Binder variants against the THUMP domain of Marinobacter nauticus ribosomal RNA large subunit methyltransferase K/L

Target sequence: SGYRACLWSRLANRVILNVADVDARSADELYAGVVDLDWQAHIPAGGSFRVTFLGQNEAIRNTQFGAQKVKDGIVDSIRGAGAPRPSVAPKDPDVTVSARLNRGRLSLGIDL

Starting minibinder: NLSKKEIVRGFRLIRREVRRDKVLSKQQRKNMVEWGRNLLRLAKKQPAKTAQLYLEHFIQVYRKRARRAAREKAAAASQ

The two are predicted to dock like this:
């Protein structure tokens, strides 16, 4: 059991588990697309997560702003489903959500 | 590489381990079991290669939470 945990935690190549692609031509569009996804299935109840956000476009010109919009959508999706509010953890989160913006599309996944 | 049937069995076995976990609280075990069911539901919609990633994700997060809980218990016992 210990060697299994060690093996998985030391993967040489990062793997992204795709969740969805959403329209992101505006901050409102990005938020709406994120909130409509079933995030309670991807983040355990009582768990923690972090968002990594890469890329910019005309509407989302700051990665910190983009990350905040994704975080808001995830939290609101989980709360809207009636699940306990997840916590955002900058260090050692249970789940890292990868958000990559290319022009008007945002790719969302889980960084394994 | 695991088959879809082996992956489903994997989810069942890990959920059993979670239910018997002595470090996590009752609520933590309940939450983790429920999440394992959610991940399995998503995994069943995927080809076997992707479904295996859902199983690995479940295992990785469970083990991380168990290690954190063990550290917290050890720290409290040292007070």
């Amino acid at each position: 059991s210990g060697y299994r945990a060690c093996l998985w935690s030391r993967l040489a190549n990062r793997v992204i588990l795709n969740v969805a692609d959403v329209d992101a031509r505006s901050a409102d569009e990005l938020y709406a697309g994120v909130v409509d996804l079933d995030w309670q299935a991807h983040i355990p109840a009582g768990g923690s997560f972090r968002v990594t956000f890469l890329g910019q476009n005309e509407a989302i010109r700051n990665t910190q702003f983009g990350a905040q919009k994704v975080k808001d959508g995830i939290v609101d999706s989980i709360r809207g489903a009636g699940a306990p509010r997840p916590s955002v953890a900058p260090k050692d989160p249970d789940v890292t959500v990868s958000a990559r913006l290319n022009r008007g599309r945002l790719s969302l996944g889980i960084d394994l | 590489n695991l088959s879809k049937k082996e992956i489903v069995r994997g989810f069942r076995l890990i959920r059993r381990e979670v239910r018997r976990d002595k470090v996590l609280s009752k609520q933590q075990r309940k939450n983790m079991v429920e999440w394992g069911r959610n991940l399995l539901r998503l995994a069943k919609k995927q080809p076997a290669k992707t479904a295996q990633l859902y199983l690995e994700h479940f295992i990785q997060v469970y083990r991380k939470r168990a290690r954190r809980a063990a550290r917290e218990k050890a720290a409290a016992a040292s007070q």

All structures and binding outcomes here are computational predictions, and none has been measured.

1. What does N31V+Y54I do to the starting binder, which serves as the first working design? Prediction: The mutant comes out far behind. Binder Val31 touches target Pro44 and Ala45 but cannot repeat Asn31's hydrogen bond to the Ala45 backbone, while binder Ile54 meets target Leu17 as the tyrosine does. The binder shifts, and its Arg41 loses a salt bridge to target Asp38. Either replacement could be responsible, and neither is kept.

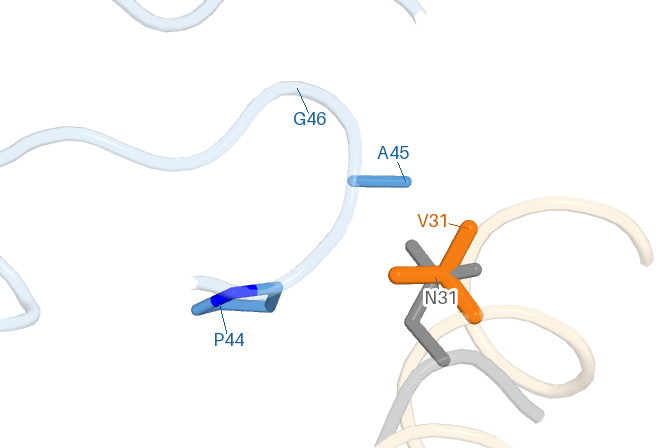
N31V beside target Pro44, Ala45 and Gly46, with the old side chain gray, the new one orange and target residues blue. In every panel, a dashed line is a polar contact in that particular model; a bond that most other predictions lack is treated as absent in the text.

2. How does Y54R+R65L compare with the working design? Prediction: Binding is about unchanged, and the pair is not adopted. Binder Arg54 keeps the tyrosine's contact with target Leu17 and adds a hydrogen bond to target His42. Binder Leu65 gives up the arginine's salt bridge to target Asp94 and its hydrogen bond to the target Gly46 backbone. A gain at one position may offset a loss at the other.

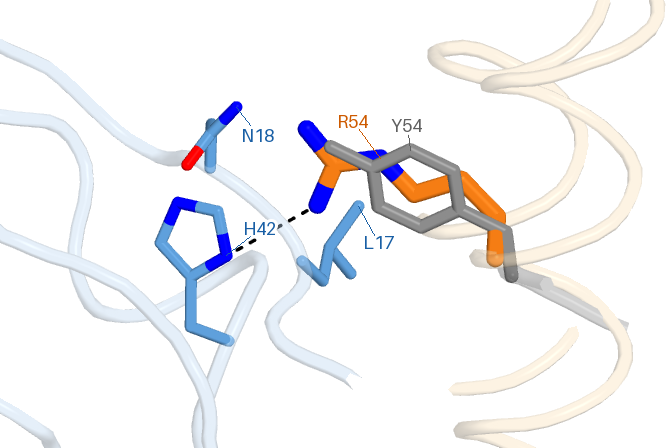
Y54R with target Leu17, Asn18 and His42.

3. What happens with L53V, in the binder's third helix? Prediction: This is a poorer predicted binder, so Leu53 stays. The leucine lies against target Val15 and Leu112, whereas valine meets Val15 and Leu17. Binder His57 also parts from target Ile110. The shorter side chain, branched close to the backbone, probably fits this hydrophobic patch less well.

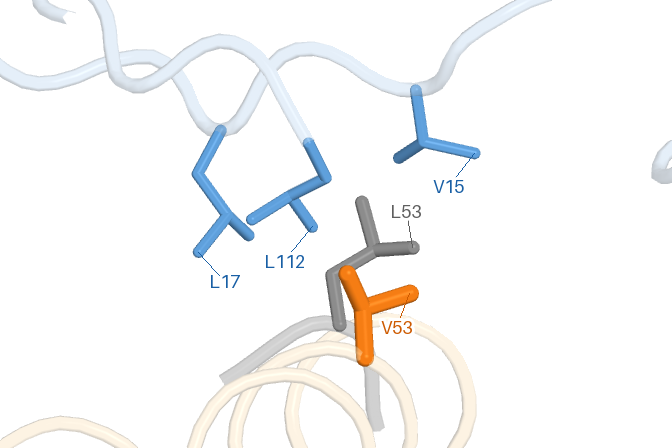
L53V among target Val15, Leu17 and Leu112.

4. Where does Q60F+K64M stand? Prediction: It falls far behind and is set aside. In the working design, binder Gln60 grazes target Leu112, and binder Lys64 forms a salt bridge with target Asp92 and a hydrogen bond to the target Pro93 backbone. Methionine can reproduce neither polar interaction, but the mutant cannot be placed reliably on the target, so the cause remains uncertain.

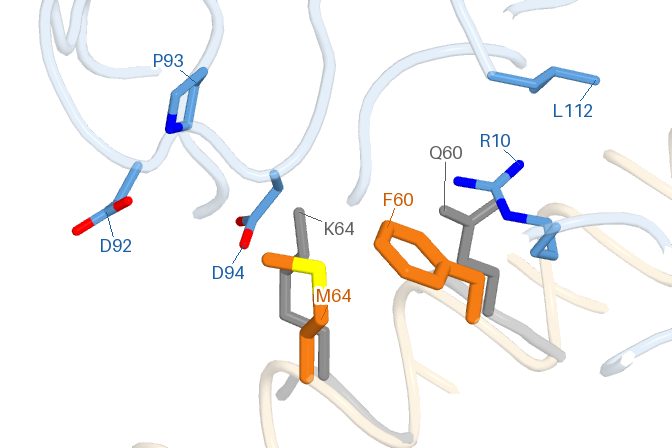
Q60F+K64M with target Arg10, Asp92, Pro93, Asp94 and Leu112.

5. What is the effect of L39Y+L53Y? Prediction: The pair is expected to destabilize the complex greatly and is dropped. Binder Tyr39 reaches target His42, where leucine only brushes target Ala41, and binder Tyr53 retains the contacts with target Val15 and Leu112. However, the binder moves, separating its Trp35 from target Ile43 and its His57 from target Ile110. One or both rings may be too bulky for the original fit.

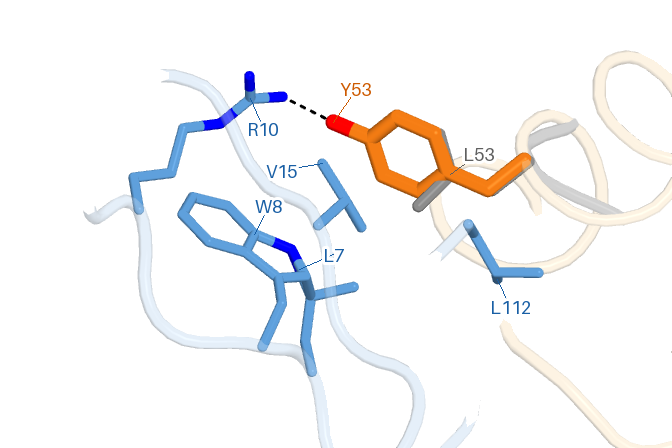
L53Y near target Trp8, Val15 and Leu112, with the old binder laid onto the new pose.

6. How does N31L+Y54V fare? Prediction: Modelled binding is sharply reduced, and the working design stands. Binder Leu31 touches target Ala45 and Pro84 without the asparagine's hydrogen bond, and binder Val54 scarcely reaches target Leu17, on which the tyrosine rests. The binder shifts and loses its salt bridge to target Asp38. This echoes the first mutant, again without separating the two positions.

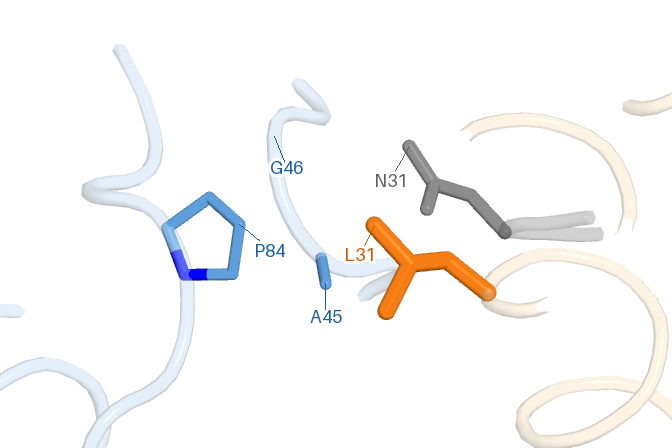
N31L beside target Ala45, Gly46 and Pro84.

7. What follows from V61F? Prediction: The mutant comes out behind, so Val61 remains. The binder's new ring keeps the valine's contact with target Asp94 and extends to target Pro44. Meanwhile, binder Arg68 loses its salt bridge to Asp94 and its hydrogen bond to the target Asp92 backbone. Extra bulk here seems to disturb the neighboring polar contacts.

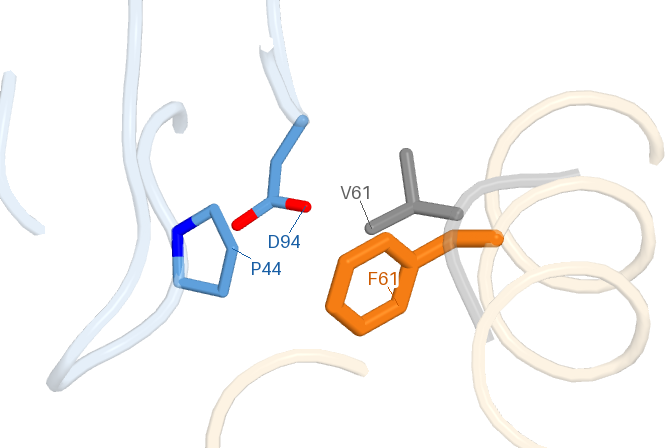
V61F with target Pro44 and Asp94.

8. What does E56I do? Prediction: Computed binding is improved, and this mutant becomes the working design. Binder Glu56 only skims target Trp8, whereas isoleucine settles against target Leu112. Binder Leu53 and His57 gain contact with target Leu17, and binder Tyr54 gains a hydrogen bond to target His42, although binder Asn31 loses its bond to target Ala45. A nonpolar side chain plausibly suits the edge of this hydrophobic patch better than a carboxylate.

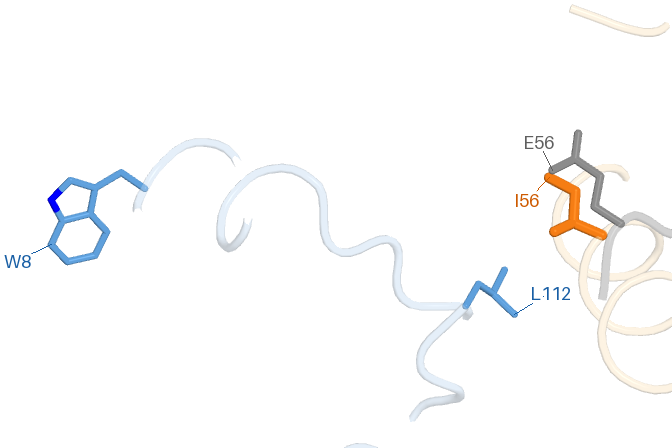
E56I with target Trp8 and Leu112.

9. How does L39M, in the binder's second helix, compare? Prediction: It is about level with the working design and is not carried forward. Like leucine, methionine barely reaches target Ala41. Binder Trp35 picks up some packing against that alanine, but position 39 itself stays peripheral, which may be why the replacement matters little.

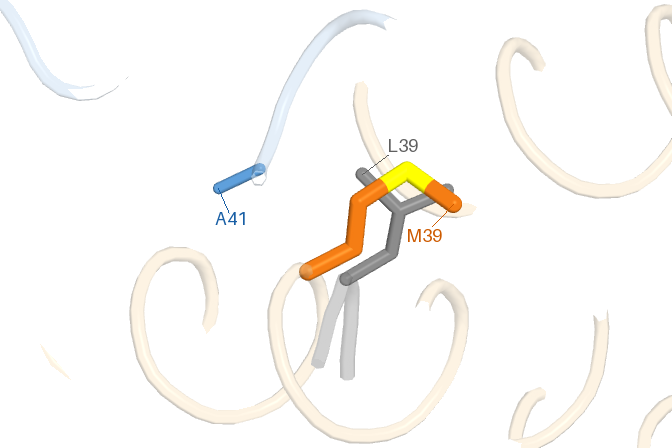
L39M near target Ala41.

10. What happens with V61H+R71N? Prediction: The result is a much poorer predicted binder, and both replacements are discarded. Binder His61 touches target Pro44 and Asp94, as valine does in the working design. Binder Asn71 loses the arginine's salt bridge to target Asp92, though binder Lys64 gains one there. Binder Asn31 and Arg65 both let go of target Ala45. Crowding at 61, lost charge at 71 or both could explain the drop.

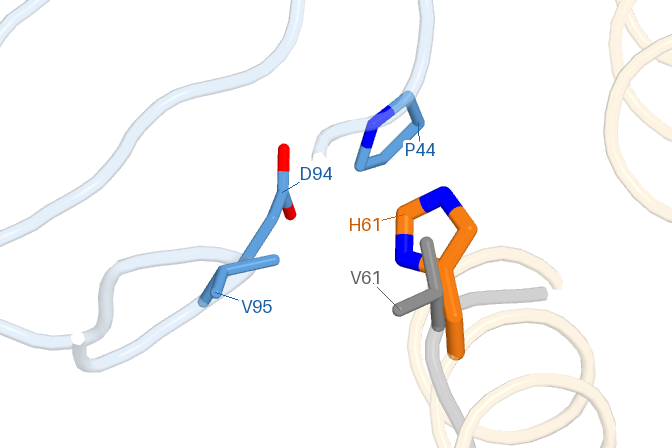
V61H beside target Pro44, Asp94 and Val95.

11. Where does N31Q+W35F stand? Prediction: It comes out ahead, and both replacements join E56I in the working design. Binder Gln31 rests on target Ala45 as asparagine does. Binder Phe35 covers target His42, Ile43 and Pro44 like tryptophan, but lacks its hydrogen bond to the target Ala41 backbone, which therefore seems dispensable. Binder Gln60 now meets target Leu112. These small differences do not clearly explain the gain, and neither replacement can be credited alone.

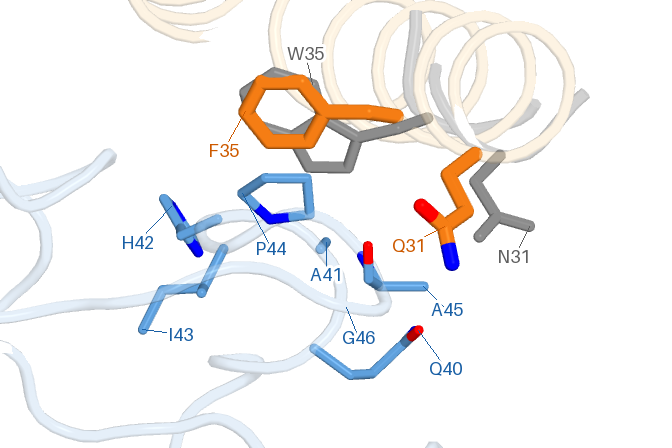
N31Q+W35F along target residues Gln40 to Gly46.

12. What is the effect of L39W+Q60F? Prediction: Expected binding is greatly reduced, so neither is kept. Binder Trp39 remains as marginal as leucine, just grazing target His42, and binder Phe60 loses the glutamine's contact with target Leu112. Binder Ile56 also leaves Leu112, and binder Tyr54 loses its hydrogen bond to His42. Aromatic rings at 39 and 60 again accompany a large setback, though neither is tested alone.

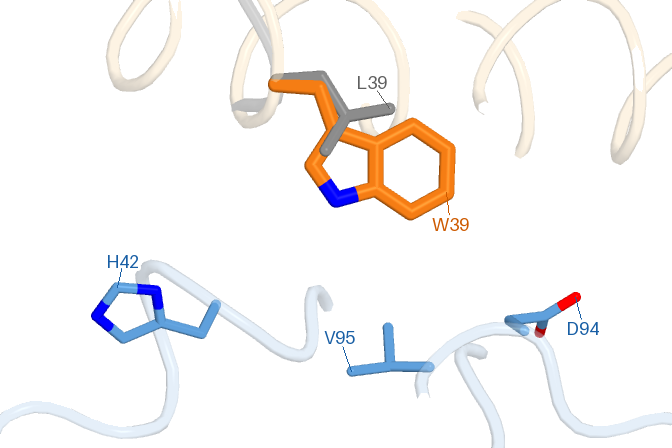
L39W with target His42, Asp94 and Val95, the old binder superimposed on the new pose.

13. How does H57L fare? Prediction: Binding is essentially unchanged in the model, and His57 stays. This binder histidine contacts target Leu17, Val95, Ile110 and Leu112 and hydrogen-bonds to the target His42 backbone. Leucine keeps only Ile110 and Leu112, suggesting that nonpolar contact with those residues may be the position's main contribution.

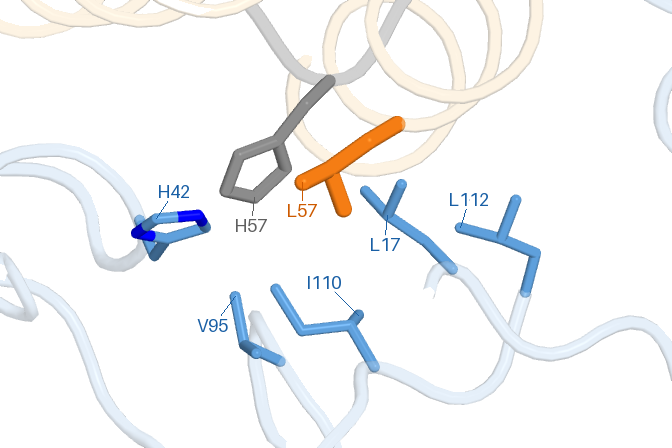
H57L among target Leu17, His42, Val95, Ile110 and Leu112.

14. What follows from L39V+Y54Q? Prediction: The mutant roughly ties with the working design, which is retained. Binder Val39 stays at the fringe near target Ala41. Binder Gln54 holds on to target Leu17 but gives up the tyrosine's packing and hydrogen bond with target His42. Together with the Arg54 mutant, this suggests that a long polar side chain can stand in for the ring.

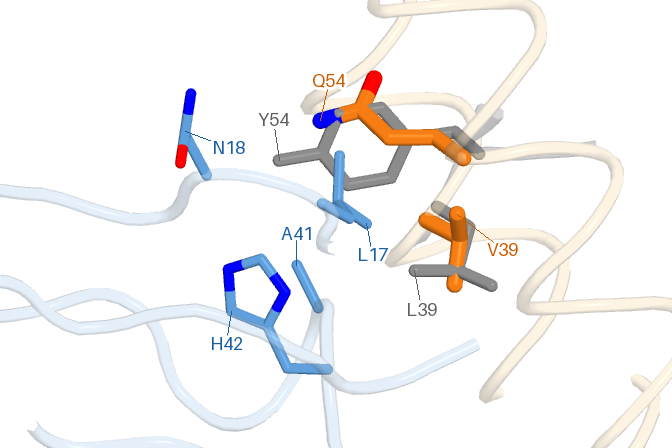
L39V+Y54Q with target Leu17, Asn18, Ala41 and His42.

15. What does Q31D do? Prediction: It neither stabilizes nor destabilizes the modelled complex appreciably, so Gln31 is kept. The binder's aspartate lies against target Ala45 just as glutamine does, and no other contact changes. This site appears to tolerate polar side chains of differing length and charge.

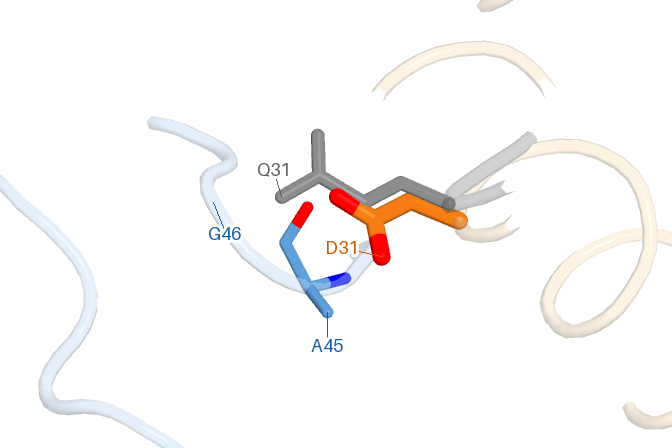
Q31D beside target Ala45 and Gly46.

16. How does K64H compare? Prediction: It is about as good a predicted binder, and Lys64 remains. The binder's lysine hydrogen-bonds to the target Pro93 backbone and leans on target Asp94. Histidine instead touches and hydrogen-bonds to target Asp92 and Asp94, so one set of polar contacts with this acidic loop seems to substitute for another.

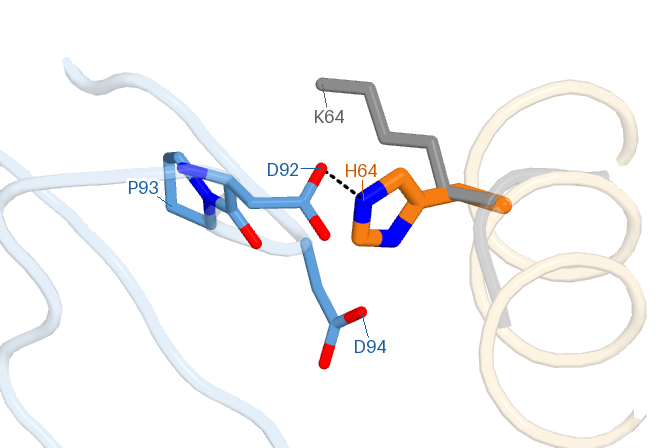
K64H with target Asp92, Pro93 and Asp94.

The best design overall carries N31Q+W35F+E56I. It comes out far ahead of the start in the prediction, with a confidently modelled interface.

Final sequence: NLSKKEIVRGFRLIRREVRRDKVLSKQQRKQMVEFGRNLLRLAKKQPAKTAQLYLIHFIQVYRKRARRAAREKAAAASQ

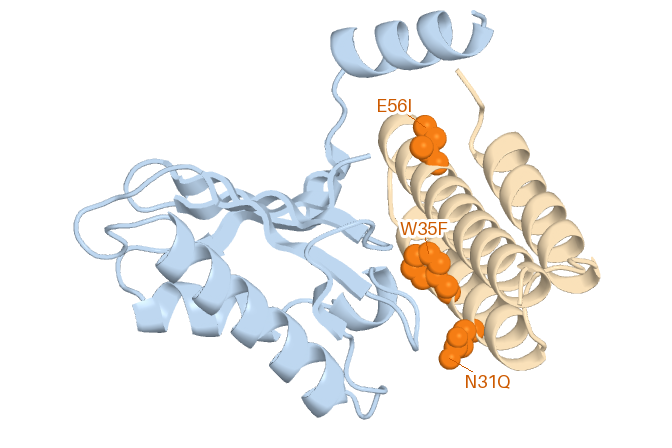
The whole final complex, with the target pale blue, the binder pale orange and the side chains of N31Q+W35F+E56I as orange spheres.

What does this target want from a binder? The predictions favor nonpolar contact between the binder's third helix and target Val15, Leu17, Ile110 and Leu112. On the binder, that means leucine at 53, isoleucine rather than glutamate at 56, and histidine or leucine at 57. Position 54 appears to accept tyrosine, arginine or glutamine, each of which reaches target Leu17. Farther along, the favored design has Gln60 and a compact Val61, then Lys64, Arg65, Arg68 and Arg71 facing the target's acidic loop at Asp92 and Asp94. Histidine also serves at 64.

On the binder's second helix, the predictions favor Phe35 over target His42, Ile43 and Pro44, together with a polar residue at 31, while binder Arg41 pairs with target Asp38. Binder position 39 tolerates leucine, methionine or valine.

The clearest binder replacements to avoid are valine at 53 and phenylalanine at 61, each of which reduces predicted binding on its own. The predictions also disfavor aliphatic replacements at 31 and 54 together, aromatic rings at 39, 53 or 60, histidine at 61, methionine at 64 and asparagine at 71, although these occur only in pairs and their individual effects remain uncertain.